Swapping residues on a minibinder for MobB

The target is a molybdopterin-guanine dinucleotide biosynthesis protein B (MobB) domain-containing protein from Companilactobacillus: MVVTFQIVGHKKSGKTTLTNDFLKIGRRLGLEIAVVKHTHGPVDIPNNTDTGKFYENSDDVLLLNDTQTIHYQRNIEQTTLEQIKQLQQTTQADFLIIEGLKELSYEKIVLLKKDETVAGFGEISNVKNFASIQKSTTTDDVLSLMDLDSRTKFIKKFLRDIQDD

The starting design is a 79-residue minibinder: MPLIDQIVRIALDYIRAGGRPRRSYRLRDDDGNEHDLDVAWDEKENDQKAILYFGPNQKHWLEEADVEWVARNIARKAQ

Computed backbone of the complex, before any changes:
């Protein structure tokens, strides 16, 4: 089973930034990291391409070349969790990052905005770290990831530690 | 000698010597399988200057502190 963890946080907490930093650092170390991103809003699909136009009037569009696949789908029968579990079973990646979906029970990094507290974040399971990529104003035990060197060291240590578990 | 230990020794010696030039090795694991390892030096990087090429598909930038962990991942994928 692929080593799976979550990066969660409220809007503008920096989840995407930290996820991208994990991906960049992983790629340089020769690690493959798969990603799941969940959004409550509309999925951002380009509508100025041939395939985007096809997708306006089709529930199922497959774009292929010899090495890449993009599959645009609607009305999938599986739940979000079922789709994640399927990816976990089929991926060749070393790690899977789930960006968001705080209600799931995988190990988590919780990102706080500078004005958020640990208590204010609410109920959440399996938190490995509370952290911030902003200058936090709280007295809570929140790991600072504002400095890029410290962030890089944290990312390497986190990946190494969770892989050894 | 386990494959991990061969990779660690080669990578540490290369990094500690300051890299350069690119070197190539044919490694044999405990099962008798042969593996190609190249080490190279990326002058443009600040920290992770060493590059390990393992077989046709694995490429790893690293610094000395990364060596044991990267070697474990290389060996795991070679199984």
């Amino acid at each position: 089973m692929v080593v799976t963890f979550q990066i969660v946080g409220h809007k503008k907490s920096g989840k995407t930034t930290l996820t991208n930093d994990f991906l960049k650092i992983g790629r340089r170390l020769g690690l493959e990291i798969a990603v799941v991103k969940h959004t409550h809003g509309p999925v951002d699909i380009p509508n100025n391409t041939d395939t985007g136009k096809f997708y306006e009037n089709s529930d199922d569009v497959l774009l292929l070349n010899d090495t890449q696949t993009i599959h645009y789908q609607r009305n999938i029968e599986q739940t979000t969790l079922e789709q994640i579990k399927q990816l976990q079973q089929t991926t060749q990646a070393d790690f899977l990052i789930i960006e968001g979906l705080k209600e799931l029970s995988y190990e988590k990094i919780v990102l706080l905005k500078k004005d958020e507290t640990v208590a204010g974040f609410g109920e959440i399971s399996n938190v490995k770290n509370f952290a911030s990529i902003q200058k936090s104003t709280t007295t809570d035990d929140v790991l600072s990831l504002m400095d890029l060197d410290s962030r890089t060291k944290f990312i390497k240590k986190f990946l190494r530690d969770i892989q050894d578990d | 000698m386990p494959l991990i230990d061969q990779i660690v020794r080669i990578a540490l010696d290369y990094i500690r010597a300051g890299g350069r030039p690119r070197r190539s090795y044919r490694l044999r694991d405990d099962d008798g399988n042969e593996h190609d390892l190249d080490v190279a030096w990326d002058e443009k990087e600040n920290d992770q200057k060493a590059i390990l090429y393992f077989g046709p598909n694995q490429k790893h930038w690293l610094e000395e502190a990364d060596v044991e962990w990267v070697a474990r991942n290389i060996a795991r994928k070679a199984q």

The site spans two helical stretches of the target and nearby loops. Its L29, L31 and L159 offer hydrophobic surface, R28, K156 and R160 carry positive charge, and D94 and D149 are acidic. The binder faces it mainly with strand 4 and helix 2.

Every structure and binding outcome here is computed, not measured. Each round swaps binder residues in the template, the best design so far, and is compared with it.

Round 1: What do F54->Y and K59->Y do? F54, on strand 3, has no steady target contact, while K59, on strand 4, grazes the target's R28, L29 and G30.

Result: Predicted affinity falls sharply. The model cannot place the variant reliably, so no contacts explain the loss.

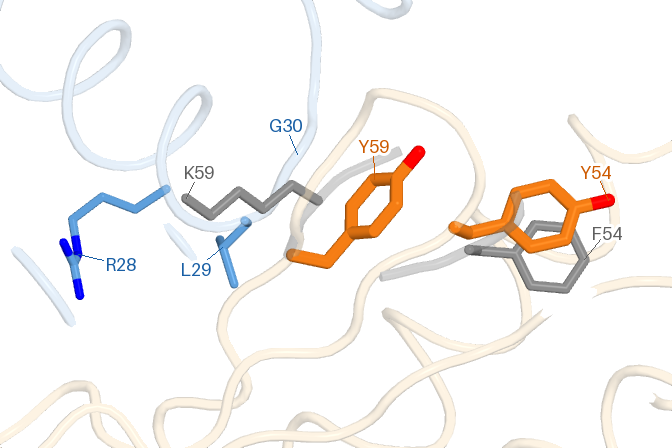
K59->Y and F54->Y near target R28, L29 and G30, with old side chains gray, new ones orange and target residues blue. Here and below, any dashes link polar atoms that lie close in one sampled model; some don't hold up in repeat predictions, and the text doesn't count them.

Round 2: What if K59->Y comes with R9->A, at a helix 1 position that makes no lasting target contact?

Result: The variant ranks far lower, again with no dependable pose. The shared tyrosine may fit poorly in this template, though it is not tested alone.

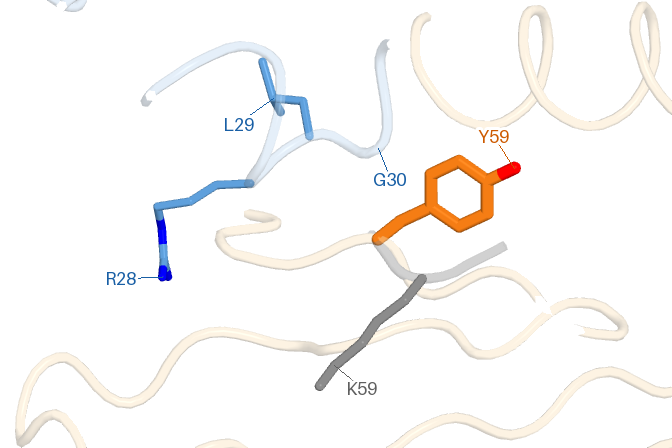
K59->Y beside target R28, L29 and G30.

Round 3: How do A40->F, F54->Y and R76->E fare? A40, on strand 2, and F54 have no steady partners, while R76, on helix 2, forms a salt bridge with the target's D94.

Result: Computed binding goes up, and this becomes the template. None of the new residues holds a steady target contact, so the cause is unclear. Elsewhere, the binder's K49 now rests against target R28 despite their like charges, and Q58 against target R27. Binder H60 lets go of target L29, and binder D47 is no longer near target D149, which may ease a repulsion.

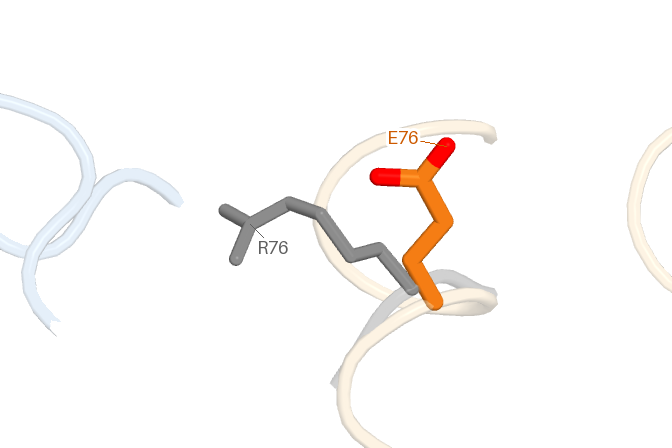
R76->E, with no target residue close enough to draw.

Round 4: What comes of I51->V, Q58->D and K59->Y? I51, on strand 3, lacks a steady contact. On strand 4, Q58 lies against the target's R27, and K59 has a backbone hydrogen bond with target R28, close to its positive charge.

Result: These swaps are expected to hurt badly. No credible complex emerges, even though a like-charge pairing is removed.

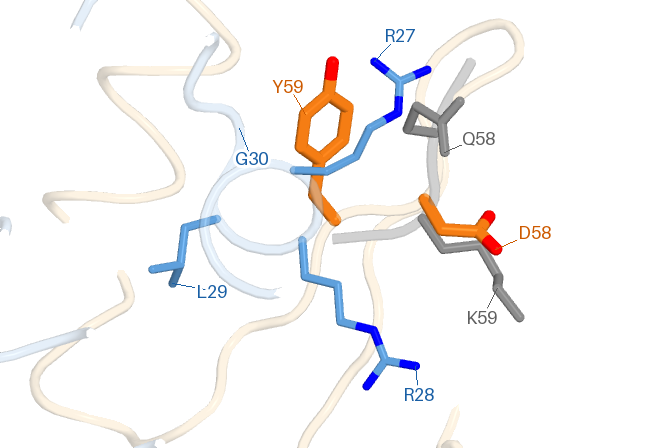
K59->Y and Q58->D with target R27, R28, L29 and G30.

Round 5: And Q58->D and K59->Y with E76->R? The first two replace the same neighbors of target R27 and R28, while E76 has no steady partner.

Result: Predicted affinity drops steeply, and the pose is uncertain. Restoring the arginine that once paired with target D94 does not rescue the strand 4 swaps.

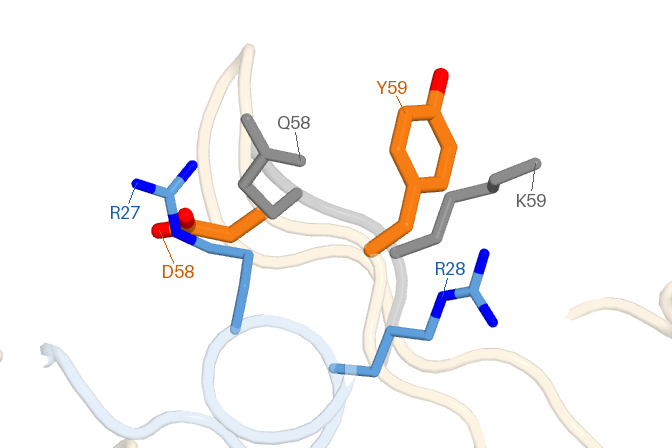
K59->Y and Q58->D beside target R27 and R28.

Round 6: What follows from E45->R, K59->L and D66->E? E45, in a loop, forms a salt bridge with the target's R28, which K59 also contacts. D66, on helix 2, lies against target L29 and K156 and forms salt bridges with K156 and R160.

Result: The design ranks much lower and has no reliable placement. Turning an acid beside target R28 into a base plausibly causes repulsion, but the other swaps may contribute.

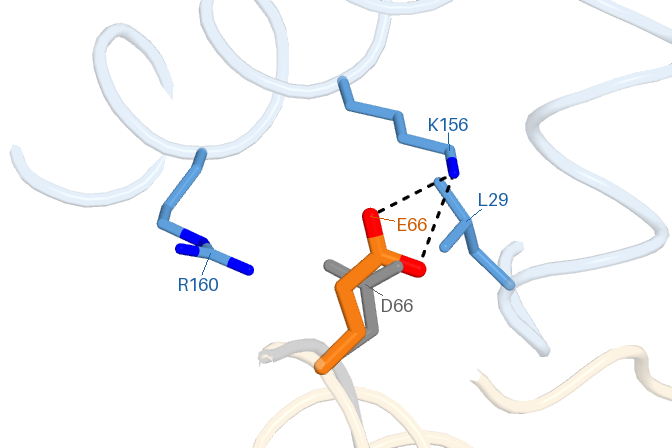
D66->E with target L29, K156 and R160.

Round 7: What about Q58->D with H60->L? Q58 leans on the target's R27, and H60, also on strand 4, hydrogen-bonds to the backbone of R27.

Result: Predicted affinity rises, giving a new template with a shifted pose. D58 forms salt bridges with target K24 and R28, and L60 nestles against target R28 and L29. An acid between bases and a leucine on nonpolar surface both make chemical sense, though their shares cannot be separated. Binder I4 now reaches target L29, Y54 meets target R28, and W61 gains a backbone hydrogen bond with target K156. Binder E45 and K49 leave R28.

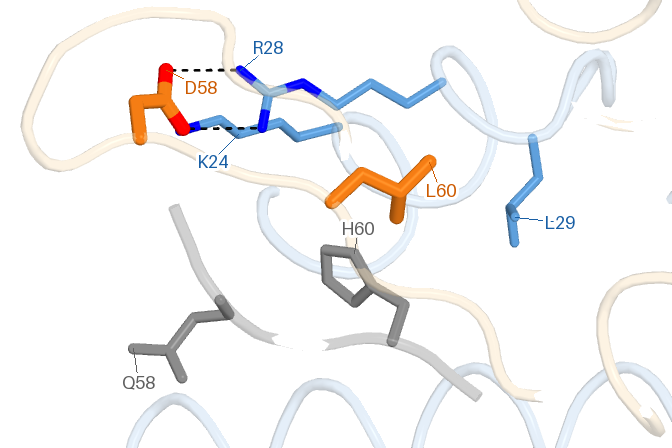
H60->L and Q58->D with target K24, R28 and L29.

Round 8: How do Y54->T and D66->S compare? Y54 rests on the target's R28, and D66 presses against target K156 while pairing with its charge and that of R160.

Result: Computed binding goes far down, leaving no trustworthy pose. The small, neutral replacements probably give up both ring packing and charge pairing.

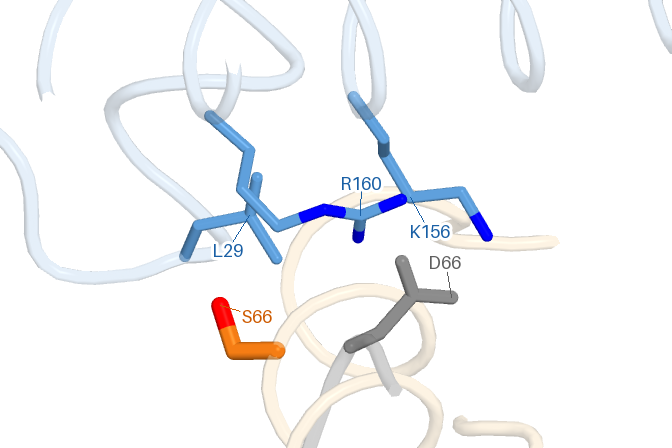
D66->S near target L29, K156 and R160.

Round 9: What happens with I4->V, K59->R and D66->H? I4, on helix 1, contacts the target's L29, K59 now only brushes target R28, and D66 bridges target K156 and R160.

Result: A large fall in affinity is predicted. V4 loses steady contact, R59 still just brushes R28, and H66 touches K156 without salt bridges. The pose shifts: binder W61 moves onto target I25 and R28, while Y54 loses R28 and D58 its salt bridges. Weaker charge pairing is a likely contributor.

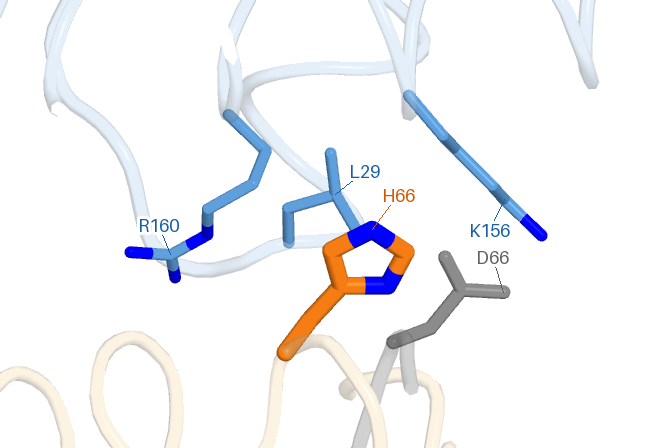
D66->H with target L29, K156 and R160.

Round 10: What is the effect of D66->N and K77->Q? D66 pairs with the target's K156 and R160. K77, on helix 2, hydrogen-bonds to the backbone of target G30 and forms a salt bridge with target D94.

Result: This pair ranks far below the template, with no settled pose. Amides can hydrogen-bond but cannot form salt bridges, which suggests that charge matters at one or both positions.

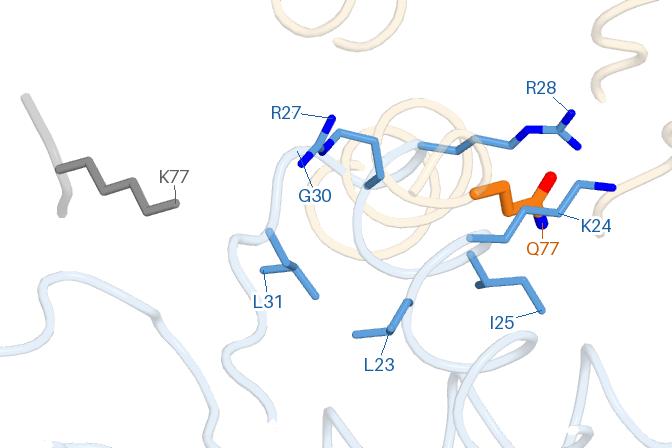
K77->Q near target L23, K24, I25, R27, R28, G30 and L31.

Round 11: What do Y54->K, D66->N and V70->L bring? Y54 lies on the target's R28, D66 pairs with target K156 and R160, and V70, on helix 2, skims target L29.

Result: The swaps are expected to hurt greatly, and the model finds no convincing pose. Adding a base and removing an acid probably suits these positive target residues poorly.

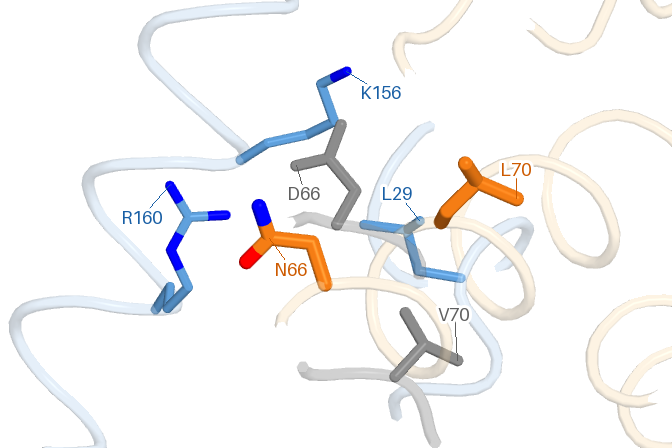
D66->N and V70->L near target L29, K156 and R160.

Round 12: What if D66->N joins K59->R and A65->L? Besides D66's salt bridges, there are only glancing contacts: K59 with the target's R28, and A65, on helix 2, with target R160.

Result: Computed binding plunges, and the placement is unreliable. The missing acid at 66 is again a suspect, without being isolated.

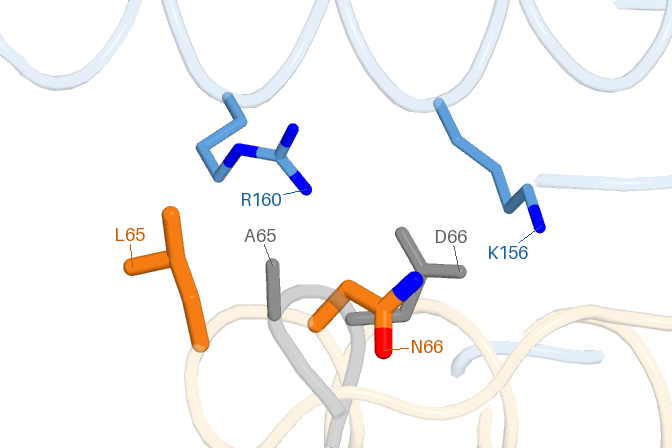
D66->N and A65->L near target K156 and R160.

Round 13: How do I7->V and K59->Y turn out? I7, on helix 1, has no steady target contact, and K59 grazes the target's R28.

Result: The variant ranks higher and becomes the template. Y59 hydrogen-bonds to target D149, while V7 makes no steady contact. The same tyrosine appears in large losses in rounds 1, 2, 4 and 5, so the pose adopted in round 7 may be what gives it a partner. An indirect effect of V7 remains possible.

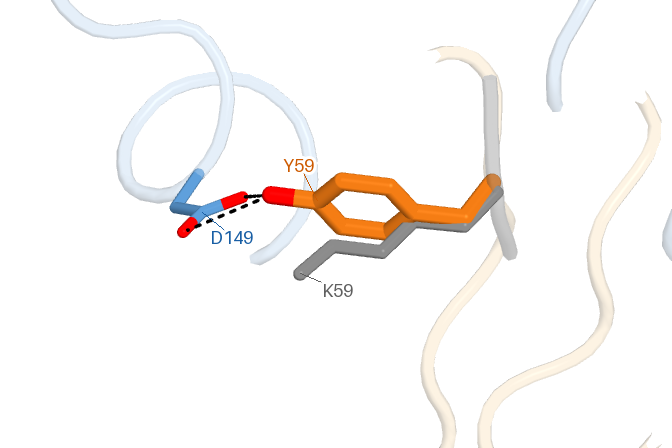
K59->Y with target D149.

Round 14: What results from Y59->F, L62->K and W69->F? Y59 hydrogen-bonds to the target's D149, and L62, on strand 4, skims target L29 and K156. W69, on helix 2, covers target L29, L31, L159 and R160 and hydrogen-bonds to target Q163.

Result: Predicted affinity falls a long way, with no dependable complex. Phenylalanine lacks both tyrosine's hydroxyl and tryptophan's NH and breadth, and K62 brings positive charge near target K156. Any of these could matter.

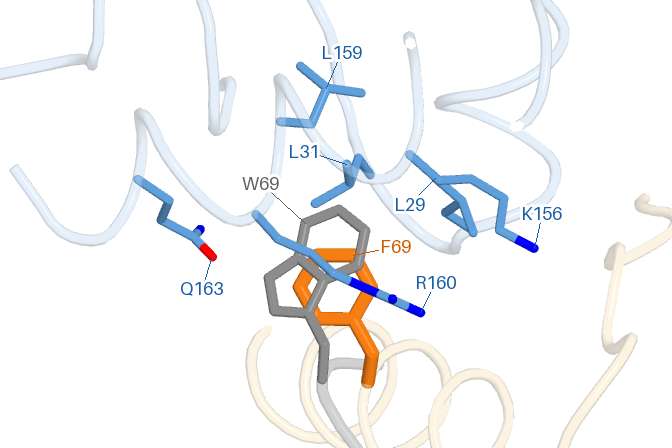
W69->F with target L29, L31, K156, L159, R160 and Q163.

Round 15: What about Y59->F, D66->E and K77->E? Y59 bonds to the target's D149, D66 to target K156 and R160, and K77 to target G30 and D94.

Result: Computed binding goes down. F59 merely grazes R28 and D149, the longer E66 keeps K156 but loses R160, and E77 puts a negative charge beside D94. Each change plausibly costs something.

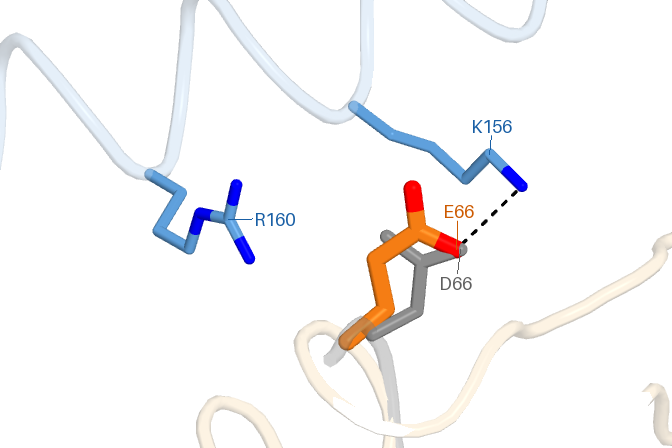
D66->E with target K156 and R160.

Round 16: How do W61->Y and K77->S fare? W61, on strand 4, spreads over the target's D149, T152, K153 and K156 and has a backbone hydrogen bond with K156. K77 holds target G30 and D94.

Result: The design ranks lower. Y61 keeps only the backbone hydrogen bond, and S77 has no steady contact. Both side chains seem too small to replace what is lost.

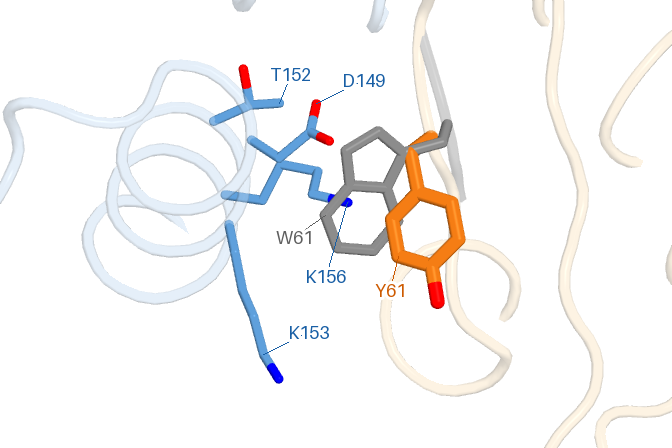
W61->Y with target D149, T152, K153 and K156.

The best design comes from round 13 and carries I7->V, A40->F, F54->Y, Q58->D, K59->Y, H60->L and R76->E. It ranks far above the start, with a confidently predicted interface.

Its sequence is: MPLIDQVVRIALDYIRAGGRPRRSYRLRDDDGNEHDLDVFWDEKENDQKAILYYGPNDYLWLEEADVEWVARNIAEKAQ

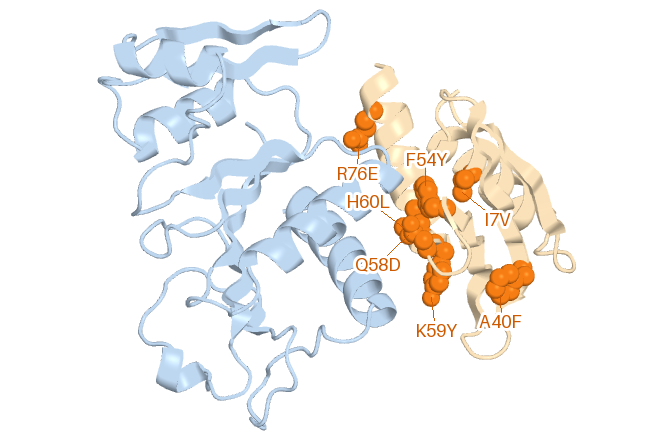
The final complex, with the target pale blue, the binder pale orange and side chains that differ from the start as orange spheres.

For this target, the predictions favor matched charges around a nonpolar center, though every swap comes with others and single positions are judged by inference. The binder's charged anchors are D58 for target K24 and R28, D66 for target K156 and R160, and K77 for target D94 and the G30 backbone. Between them, binder I4, Y54 and L60 cover target R28 and L29. A tryptophan at 61 lies across target D149 to K156, and another at 69 covers target L29, L31 and L159. Tyrosine at 59 supplies a hydrogen bond to target D149, but is favored only in the pose seen with D58 and L60.

The predictions argue against shrinking the aromatic residues, removing or reversing the charge at 77, and replacing aspartate at 66, even with glutamate.